# Nanobody recognition of a cysteine-rich surface on a 4Fe-4S binding protein

A cysteine flanked by two glycines marks the site on the target, a 4Fe-4S binding protein from a Candidatus Aenigmatarchaeota archaeon. The binder is a nanobody of 126 residues. All structures and binding outcomes here are computed, reflecting how a predictive model judges each interface, and none is measured.

Target sequence: MPPIIVQEKCIGCGACVAVCPYQALEMDEDNIAELVIDKCKDDWSCVPVCPTEAVLKPPADFKVTKRVYTEKEIEQMGLIVKGTNAFWKEKKE

Starting nanobody: DVQLVESGGGLVQAGGSLRLSCAASGFTGSRTYMYWGRQAPGKGREWVSGIDVDYGGTAYASSVKGRFTISRDNAKNTLYLQMNNLKPEDTALYYCVKMDFDYYDYYPYPTYSQYWGQGTQVTVSS

Predicted starting complex, target first:
């Protein structure tokens, strides 16, 4: 499962792009890291190298559909961020 | 202590080439990512290119992809930036940065240290 990339947390250092052996990340015109969704093979090397925790491991049933997310989008989807992981905000319905 | 010294800047005509060097000294037992940034007059800092020292993976800003090549000589502990087809927009102070990731017993929170060079000026005339 691909990572969630949080736009506002990215400082534009390029580390996550350089470390990925599948080239599943790239930097956009503003030096924000973006996911190349179809290249990701769940390597997760990009998660621990991010100095600002902008690259997150999503919940198991979350489908990553965007190259990058805003913090507002993450909150609106009902996610809670803890360290380098994202979890569903609540579990009863 | 980690020290970074850049060299190779100068004045060059548009279309020309320069090779920047960043000599690193000091020891870390950590995984290392090194990169070049630049700062044009009156503008913020811009990431240019980086390399994962252990793996050798590279990354480039879209504005320099295909024109610039980052590399490292492990024996000399020196980072290079080969800059080809230079444009006036490439005029900036170029600096290197070393990020060392400290290994701790727990995941997912690595601690990192960041070291900065003073920079070397590149001026591209039209």
């Amino acid at each position: 499962m691909p990572p969630i990339i949080v736009q506002e947390k990215c400082i534009g250092c390029g580390a996550c792009v350089a470390v990925c052996p599948y080239q599943a990340l790239e930097m956009d015109e503003d030096n924000i890291a973006e996911l190349v969704i179809d290249k990701c093979k769940d390597d997760w090397s990009c998660v621990p190298v991010c100095p600002t925790e902008a690259v997150l491991k999503p919940p198991a049933d979350f489908k990553v559909t965007k190259r990058v997310y805003t913090e507002k989008e993450i909150e609106q989807m009902g996610l809670i961020v803890k360290g380098t992981n994202a979890f569903w905000k609540e579990k009863k319905e | 202590d980690v020290q970074l010294v850049e060299s190779g800047g100068g004045l060059v005509q548009a279309g020309g080439s320069l090779r920047l060097s960043c000599a690193a000294s000091g020891f870390t037992g950590s995984r290392t990512y090194m990169y070049w940034g630049r700062q044009a007059p009156g503008k913020g800092r811009e990431w240019v290119s980086g390399i994962d020292v252990d793996y050798g993976g590279t990354a480039y800003a879209s504005s320099v992809k295909g024109r610039f090549t980052i590399s490292r000589d492990n024996a000399k502990n020196t980072l290079y930036l080969q800059m080809n087809n230079l444009k006036p927009e490439d005029t900036a102070l170029y600096y290197c940065v070393k990020m060392d990731f400290d290994y701790y017993d727990y995941y997912p929170y690595p601690t990192y240290s960041q070291y900065w060079g003073q920079g070397t000026q590149v001026t591209v005339s039209s």

Numbering runs sequentially along each chain and follows no antibody scheme. The target's Gly12, Cys13 and Gly14 lead into a short helix spanning Ala15 to Val19, with a second loop, Pro48 to Pro51, nearby. Initially, nanobody Tyr33 and Trp47 hydrogen-bond to the backbone around Cys13, CDR2 lies against the helix, and CDR3 covers the second loop. Each variant is made from, and compared with, the current lead, the best design up to that point.

## Loop positions across the CDRs

Val53Ile, in CDR2, leaves predicted affinity essentially unchanged. Neither side chain makes lasting contact with the target, so the extra carbon appears to have nothing to pack against. The starting design remains the current lead.

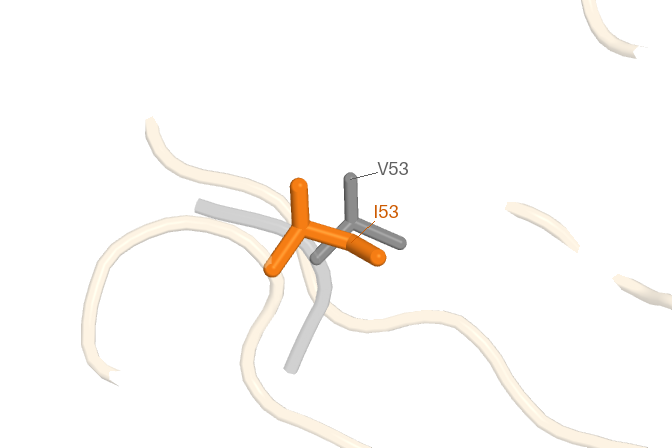
Val53Ile, with no target residue near enough to draw; close-ups show the old side chain in gray, the new one in orange and target residues in blue. Throughout, dashed lines are the polar contacts of just the one model drawn; the text follows the consensus of the predictions, so the two can differ.

With Ser30Asp in CDR1, the nanobody is predicted to bind about as well as before. This position also stays clear of the target, leaving the added negative charge without an evident partner. Ser30 is retained.

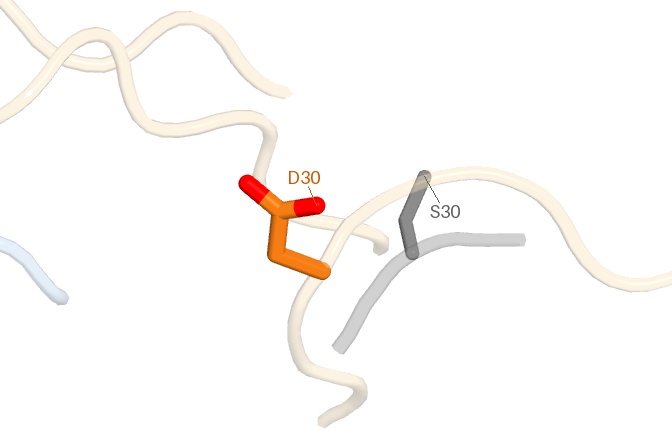
Ser30Asp, with no target residue within drawing range.

Pro108Leu, in CDR3, is predicted to bind better. The proline only grazes the target's Thr84, whereas leucine forms a backbone-to-backbone hydrogen bond with it, and nanobody Tyr107 gains a backbone hydrogen bond to the same residue. Proline lacks an amide hydrogen and restricts the chain, so its removal may matter more than the leucine side chain itself. Although CDR2 gives up some packing on the target's Ala18 and Val19, this variant becomes the current lead.

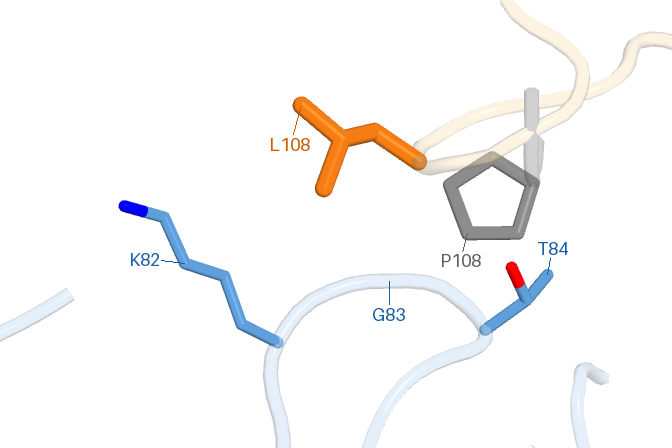
Pro108Leu beside target Lys82, Gly83 and Thr84, with the old binder laid onto the new pose.

## CDR1 and CDR2 along the target helix

Predicted affinity is lower for Tyr33His. The CDR1 tyrosine hydrogen-bonds to the backbone of target Cys13, Gly14 and Ala15, and packs against those residues and Ala18. Histidine instead meets the target's Pro51 in a different binding pose. The shorter ring probably cannot reach the backbone groups that the tyrosine engages, and Tyr33 stays.

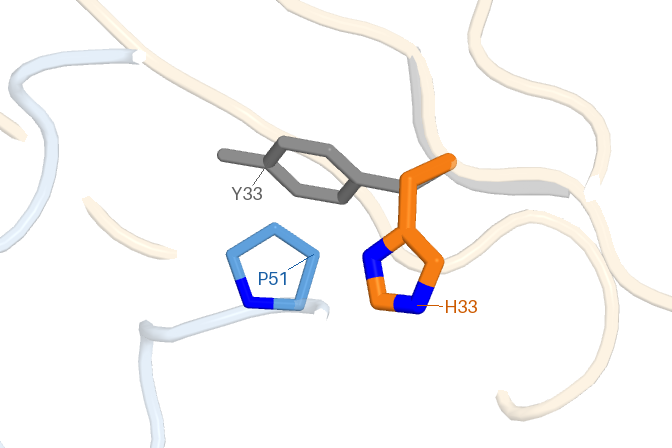
Tyr33His and target Pro51, with the old binder superposed on the new pose.

The Asp52Tyr variant is predicted to bind worse. Aspartate touches the target's Val19, while tyrosine reaches both Val19 and Val49, and nanobody Phe101 gains contact with target Pro51. However, Leu108 loses its backbone hydrogen bond to the target's Thr84, which may outweigh the added packing. The current lead is unchanged.

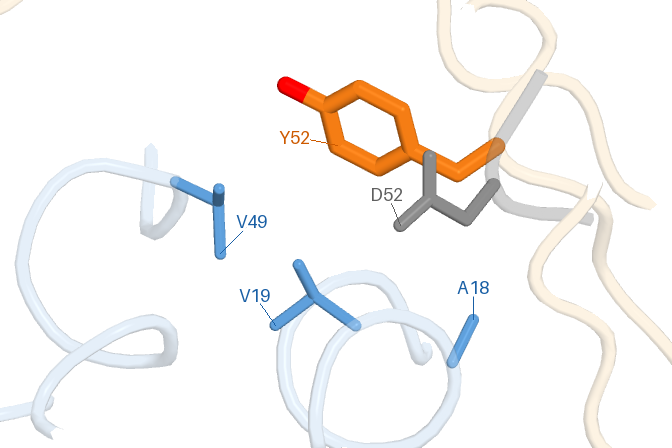
Asp52Tyr near target Ala18, Val19 and Val49.

Gly57Arg lowers predicted affinity. Glycine scarcely meets the target's Ala18; arginine extends to Pro21, and nanobody Tyr35 gains packing on target Cys13. In CDR3, though, Tyr103 leaves target Pro48, and both Tyr107 and Leu108 lose their backbone bonds to Thr84. These distant losses plausibly cost more than the local gain, and the replacement is not adopted.

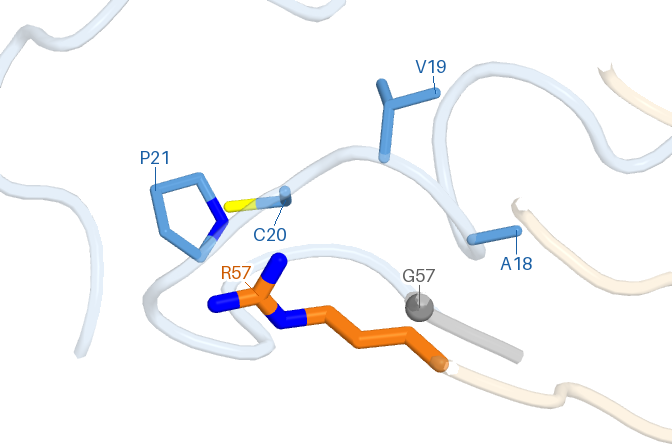
Gly57Arg alongside target Ala18, Val19, Cys20 and Pro21.

For Thr58Asn, the prediction is weaker binding. Both side chains make only marginal contact with the target's Ala18, so the contacts do not explain the difference. Thr58 is kept.

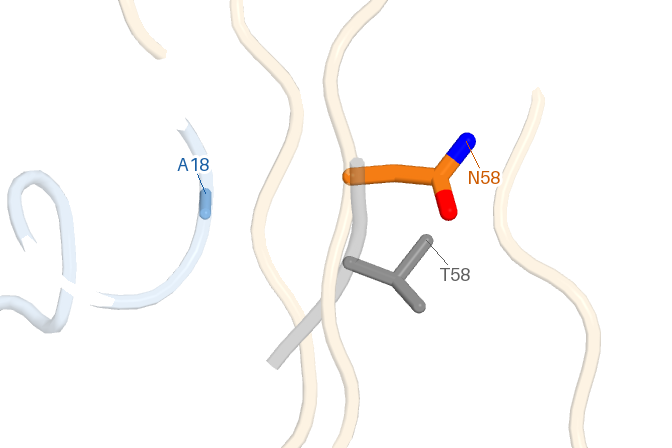
Thr58Asn next to target Ala18.

## CDR2 and the surrounding interface

Asp52Tyr/Gln114Met is predicted to bind better and becomes the current lead. In a shifted pose, Tyr52 hydrogen-bonds to the backbone of target Ala15 and covers Ala15, Ala18 and Val19, where aspartate reaches only Val19. Met114 in CDR3 packs against the target's Ile11, a hydrophobic partner that glutamine does not steadily engage.

Elsewhere, nanobody Tyr35 gains contact with target Cys13, Trp47 with Val17, and Arg45 forms a backbone hydrogen bond with Asn31. Packing is lost between Tyr33 and target Cys13, Trp47 and Gly12, and Tyr103 and Pro48. Because Asp52Tyr alone is unfavorable, methionine may support a pose in which the tyrosine fits. Gln114Met is not tested alone, so its independent effect is unknown.

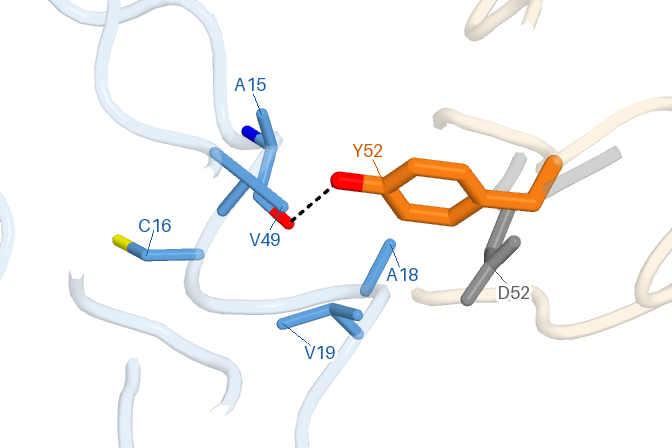
Asp52Tyr from the paired variant, with target Ala15, Cys16, Ala18, Val19 and Val49.

Predicted affinity is much lower with Tyr35Val/Tyr55Met. Valine at position 35 loses the tyrosine's contact with target Cys13, while Met55 packs on Val19, which Tyr55 only brushes. The pose shifts: nanobody Arg45 and Trp47 lose their backbone bonds to target Asn31, and Trp47 exchanges Val17 for Gly12. Tyr106 gains contact with target Pro48. Shrinking residue 35 may remove support for the framework contacts, but the two replacements cannot be separated, and neither is kept.

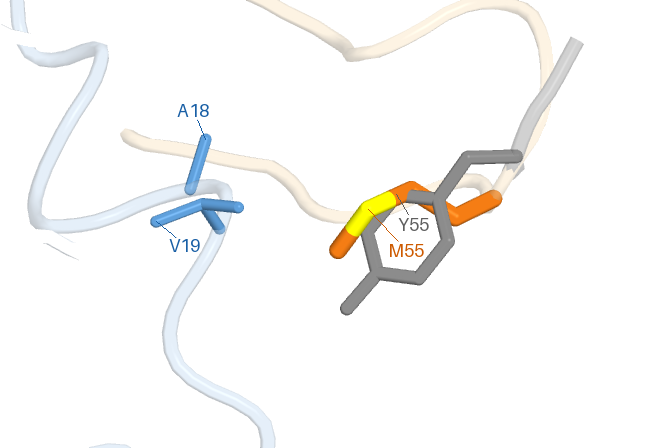
Tyr55Met from the paired variant, near target Ala18 and Val19.

Asp54Glu is predicted to bind worse, so the current lead stands. Neither acidic residue maintains contact with the target, yet nanobody Tyr109 loses its hydrogen bond to target Thr84. The contacts do not reveal how this CDR2 replacement affects CDR3.

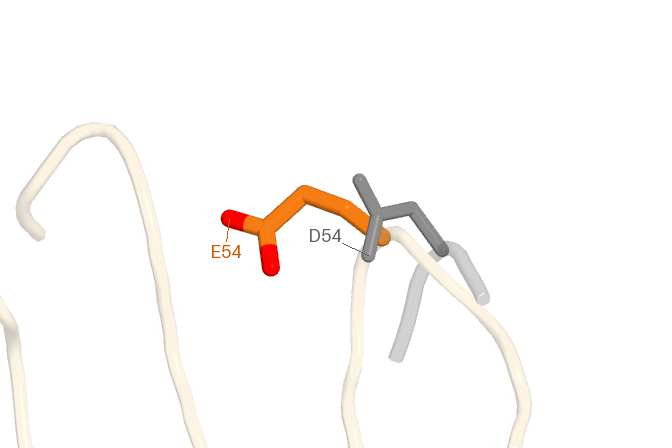
Asp54Glu, with no target residue close enough to show.

Tyr52Phe/Tyr109Phe makes little difference to predicted affinity. Phe52 lacks the hydrogen bond to target Ala15 but preserves packing on Ala15, Ala18 and Val19 and adds Val49. Phe109 loses both the hydrogen bond and the packing with target Thr84. The two hydroxyls thus appear dispensable together, possibly with some compensation from the new packing. The current lead keeps both tyrosines.

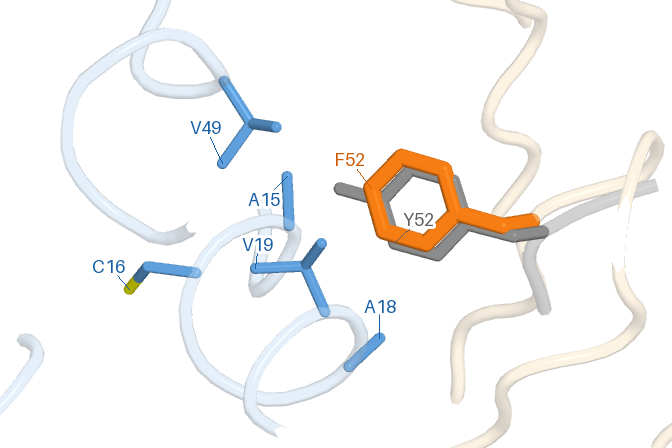
Tyr52Phe from the paired variant, with target Ala15, Cys16, Ala18, Val19 and Val49.

With Tyr52Asn/Met114Glu, predicted affinity is lower. Asparagine still touches target Ala18 and Val19 but loses all contact with Ala15, and glutamate does not hold Ile11. The pose shifts, restoring nanobody Tyr103 to target Pro48 while undoing the contacts of Tyr35 with Cys13, Arg45 with Asn31 and Trp47 with Val17. This near reversal of the Asp52Tyr/Gln114Met gains suggests that the aromatic and hydrophobic pair sustains that arrangement. Tyr52 and Met114 remain.

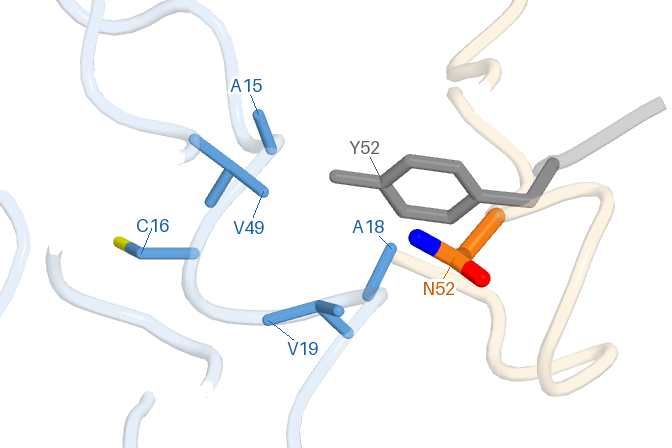
Tyr52Asn from the paired variant, with target Ala15, Cys16, Ala18, Val19 and Val49.

## Tyrosines facing the cysteine-containing loops

The CDR3 replacement Tyr112Gln is predicted to bind worse and is set aside. Tyrosine hydrogen-bonds to the backbone of target Pro48 and lies across Val49, Cys50 and Pro51; glutamine retains only Pro51. Nanobody Pro110 gains contact with target Pro48, but Trp47 loses Val17, Tyr52 loses packing on Ala15, and Tyr109 loses its bond to Thr84. A flexible amide seems a poor substitute for a broad ring on this largely nonpolar loop.

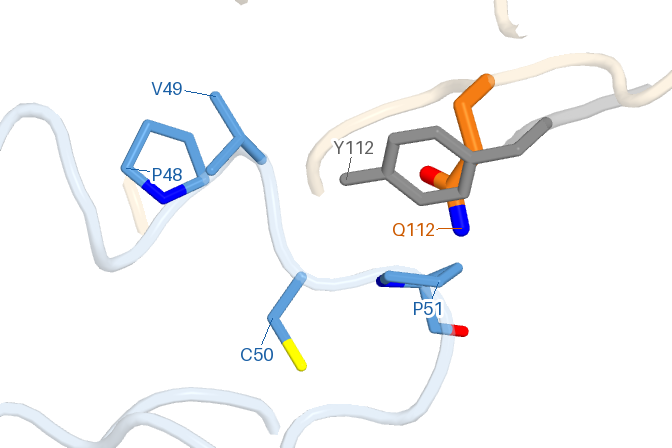
Tyr112Gln against target Pro48, Val49, Cys50 and Pro51.

Tyr33His/Tyr112Asp is predicted to bind far worse. The variant gives up Tyr33, which bonds to the backbone of target Cys13 and Gly14, together with Tyr112, which covers Pro48 to Pro51. No reliable binding arrangement emerges, so new contacts cannot be assigned. The result agrees with the single replacements at these positions and suggests that the tyrosines act as anchors. Both are retained.

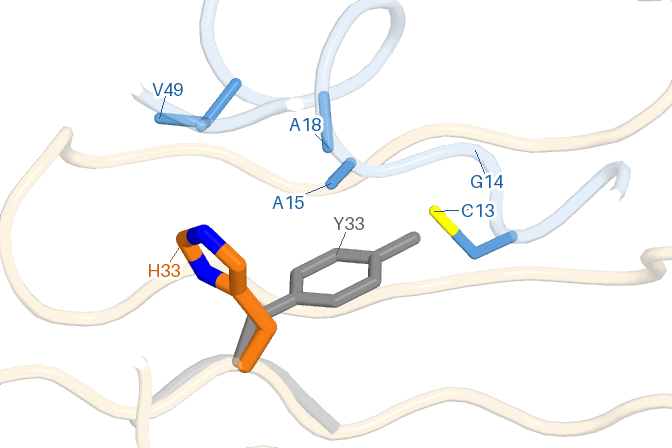
Tyr33His from the paired variant, laid onto the earlier design's pose, with target Cys13, Gly14, Ala15, Ala18 and Val49.

## CDR2 positions near target Ala18

Gly50Pro/Tyr55His causes a large drop in predicted affinity. In the current lead, nanobody Gly50 lightly touches target Ala18, and Tyr55 skims Ala18 and Val19. The variant cannot be placed on the target with confidence and is not carried forward. Proline could distort the backbone or crowd the helix, although this pair does not isolate its effect.

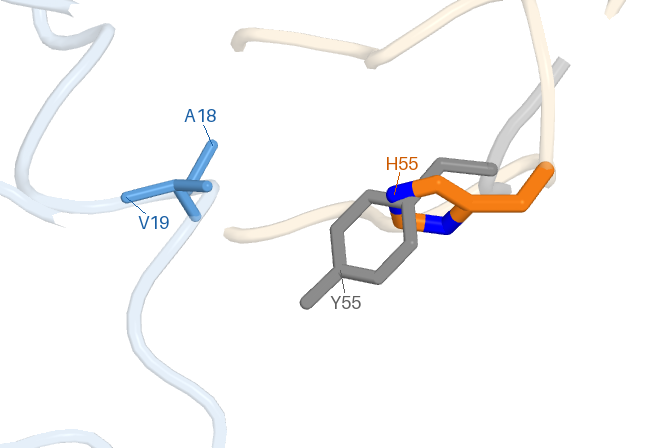
Tyr55His from the paired variant, laid onto the earlier design's pose, near target Ala18 and Val19.

Gly50Leu is predicted to bind much worse. It too yields no dependable pose, and here the glycine is the only residue replaced. Its faint contact with target Ala18 probably understates its role: having no side chain may be what lets the helix approach closely. Gly50 stays.

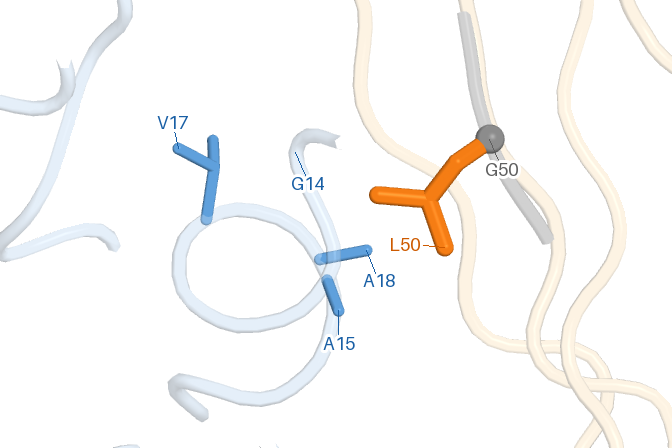
Gly50Leu laid onto the earlier design's pose, with target Gly14, Ala15, Val17 and Ala18.

Gly57Arg, now made in the current lead containing Tyr52 and Met114, is predicted to bind better and is adopted. Where glycine just reaches target Ala18, arginine packs along Ala18, Val19 and Pro21, with no losses apparent elsewhere. Its long aliphatic segment can suit these nonpolar residues, and no salt bridge is seen. The contrast with its earlier result suggests that the pose established by Asp52Tyr/Gln114Met accommodates the arginine without disturbing CDR3.

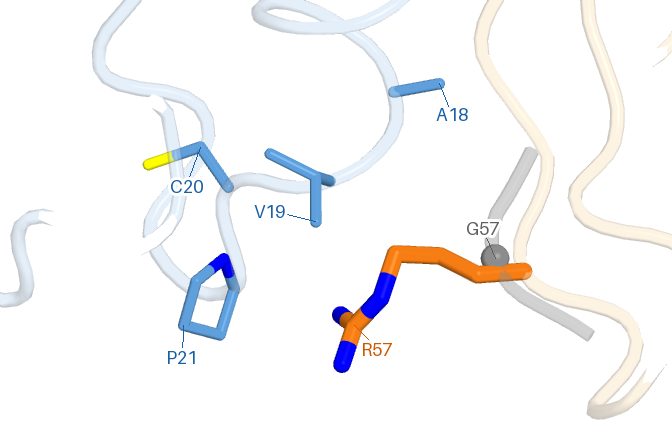
Gly57Arg with target Ala18, Val19, Cys20 and Pro21.

## The resulting interface

The best design overall carries Asp52Tyr/Gly57Arg/Pro108Leu/Gln114Met. Its interface is modelled with confidence, and its predicted affinity is far higher than that of the starting nanobody.

Final nanobody: DVQLVESGGGLVQAGGSLRLSCAASGFTGSRTYMYWGRQAPGKGREWVSGIYVDYGRTAYASSVKGRFTISRDNAKNTLYLQMNNLKPEDTALYYCVKMDFDYYDYYLYPTYSMYWGQGTQVTVSS

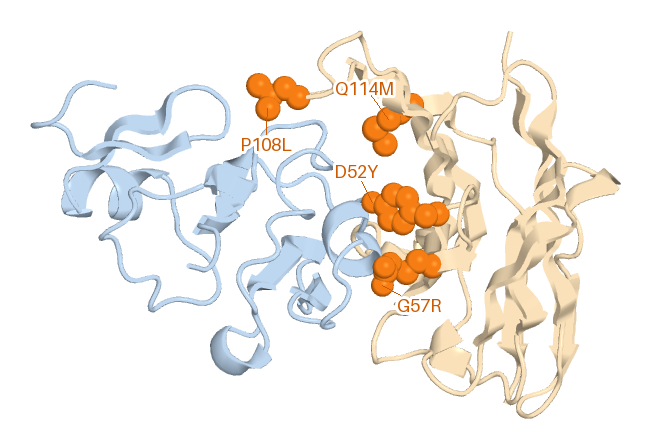
The whole final complex, with the target in pale blue, the binder in pale orange and side chains that differ from the start as orange spheres.

The predictions favor aromatic side chains that cover the target's small, nonpolar residues and bond to its exposed backbone. Nanobody Tyr33 serves this role at target Cys13 to Ala15, and Tyr112 at Pro48 to Pro51, flanked by Met99 and Phe101. Tyr35 adds packing on target Cys13. Framework Trp47, never replaced here, spans target Cys13, Gly14, Val17 and Met27 and joins Arg45 in backbone bonding to Asn31.

Along the target helix, the favored combination is a tyrosine or phenylalanine at nanobody position 52, accompanied by hydrophobic Met114 against target Ile11. With that pair present, the long side chain of Arg57 extends coverage to target Pro21. Leucine is preferred to proline at nanobody position 108, although in the final model the principal contact with target Thr84 comes from Tyr109.

The predictions argue against adding a side chain at nanobody Gly50, exchanging Tyr33 or Tyr112 for smaller polar residues, or making positions 52 and 114 both polar. They also favor keeping Asp54 and Thr58, despite their minimal contact with the target. Added packing is expected to help most when the rest of the interface accommodates it, so a replacement needs to be judged in the design that will carry it.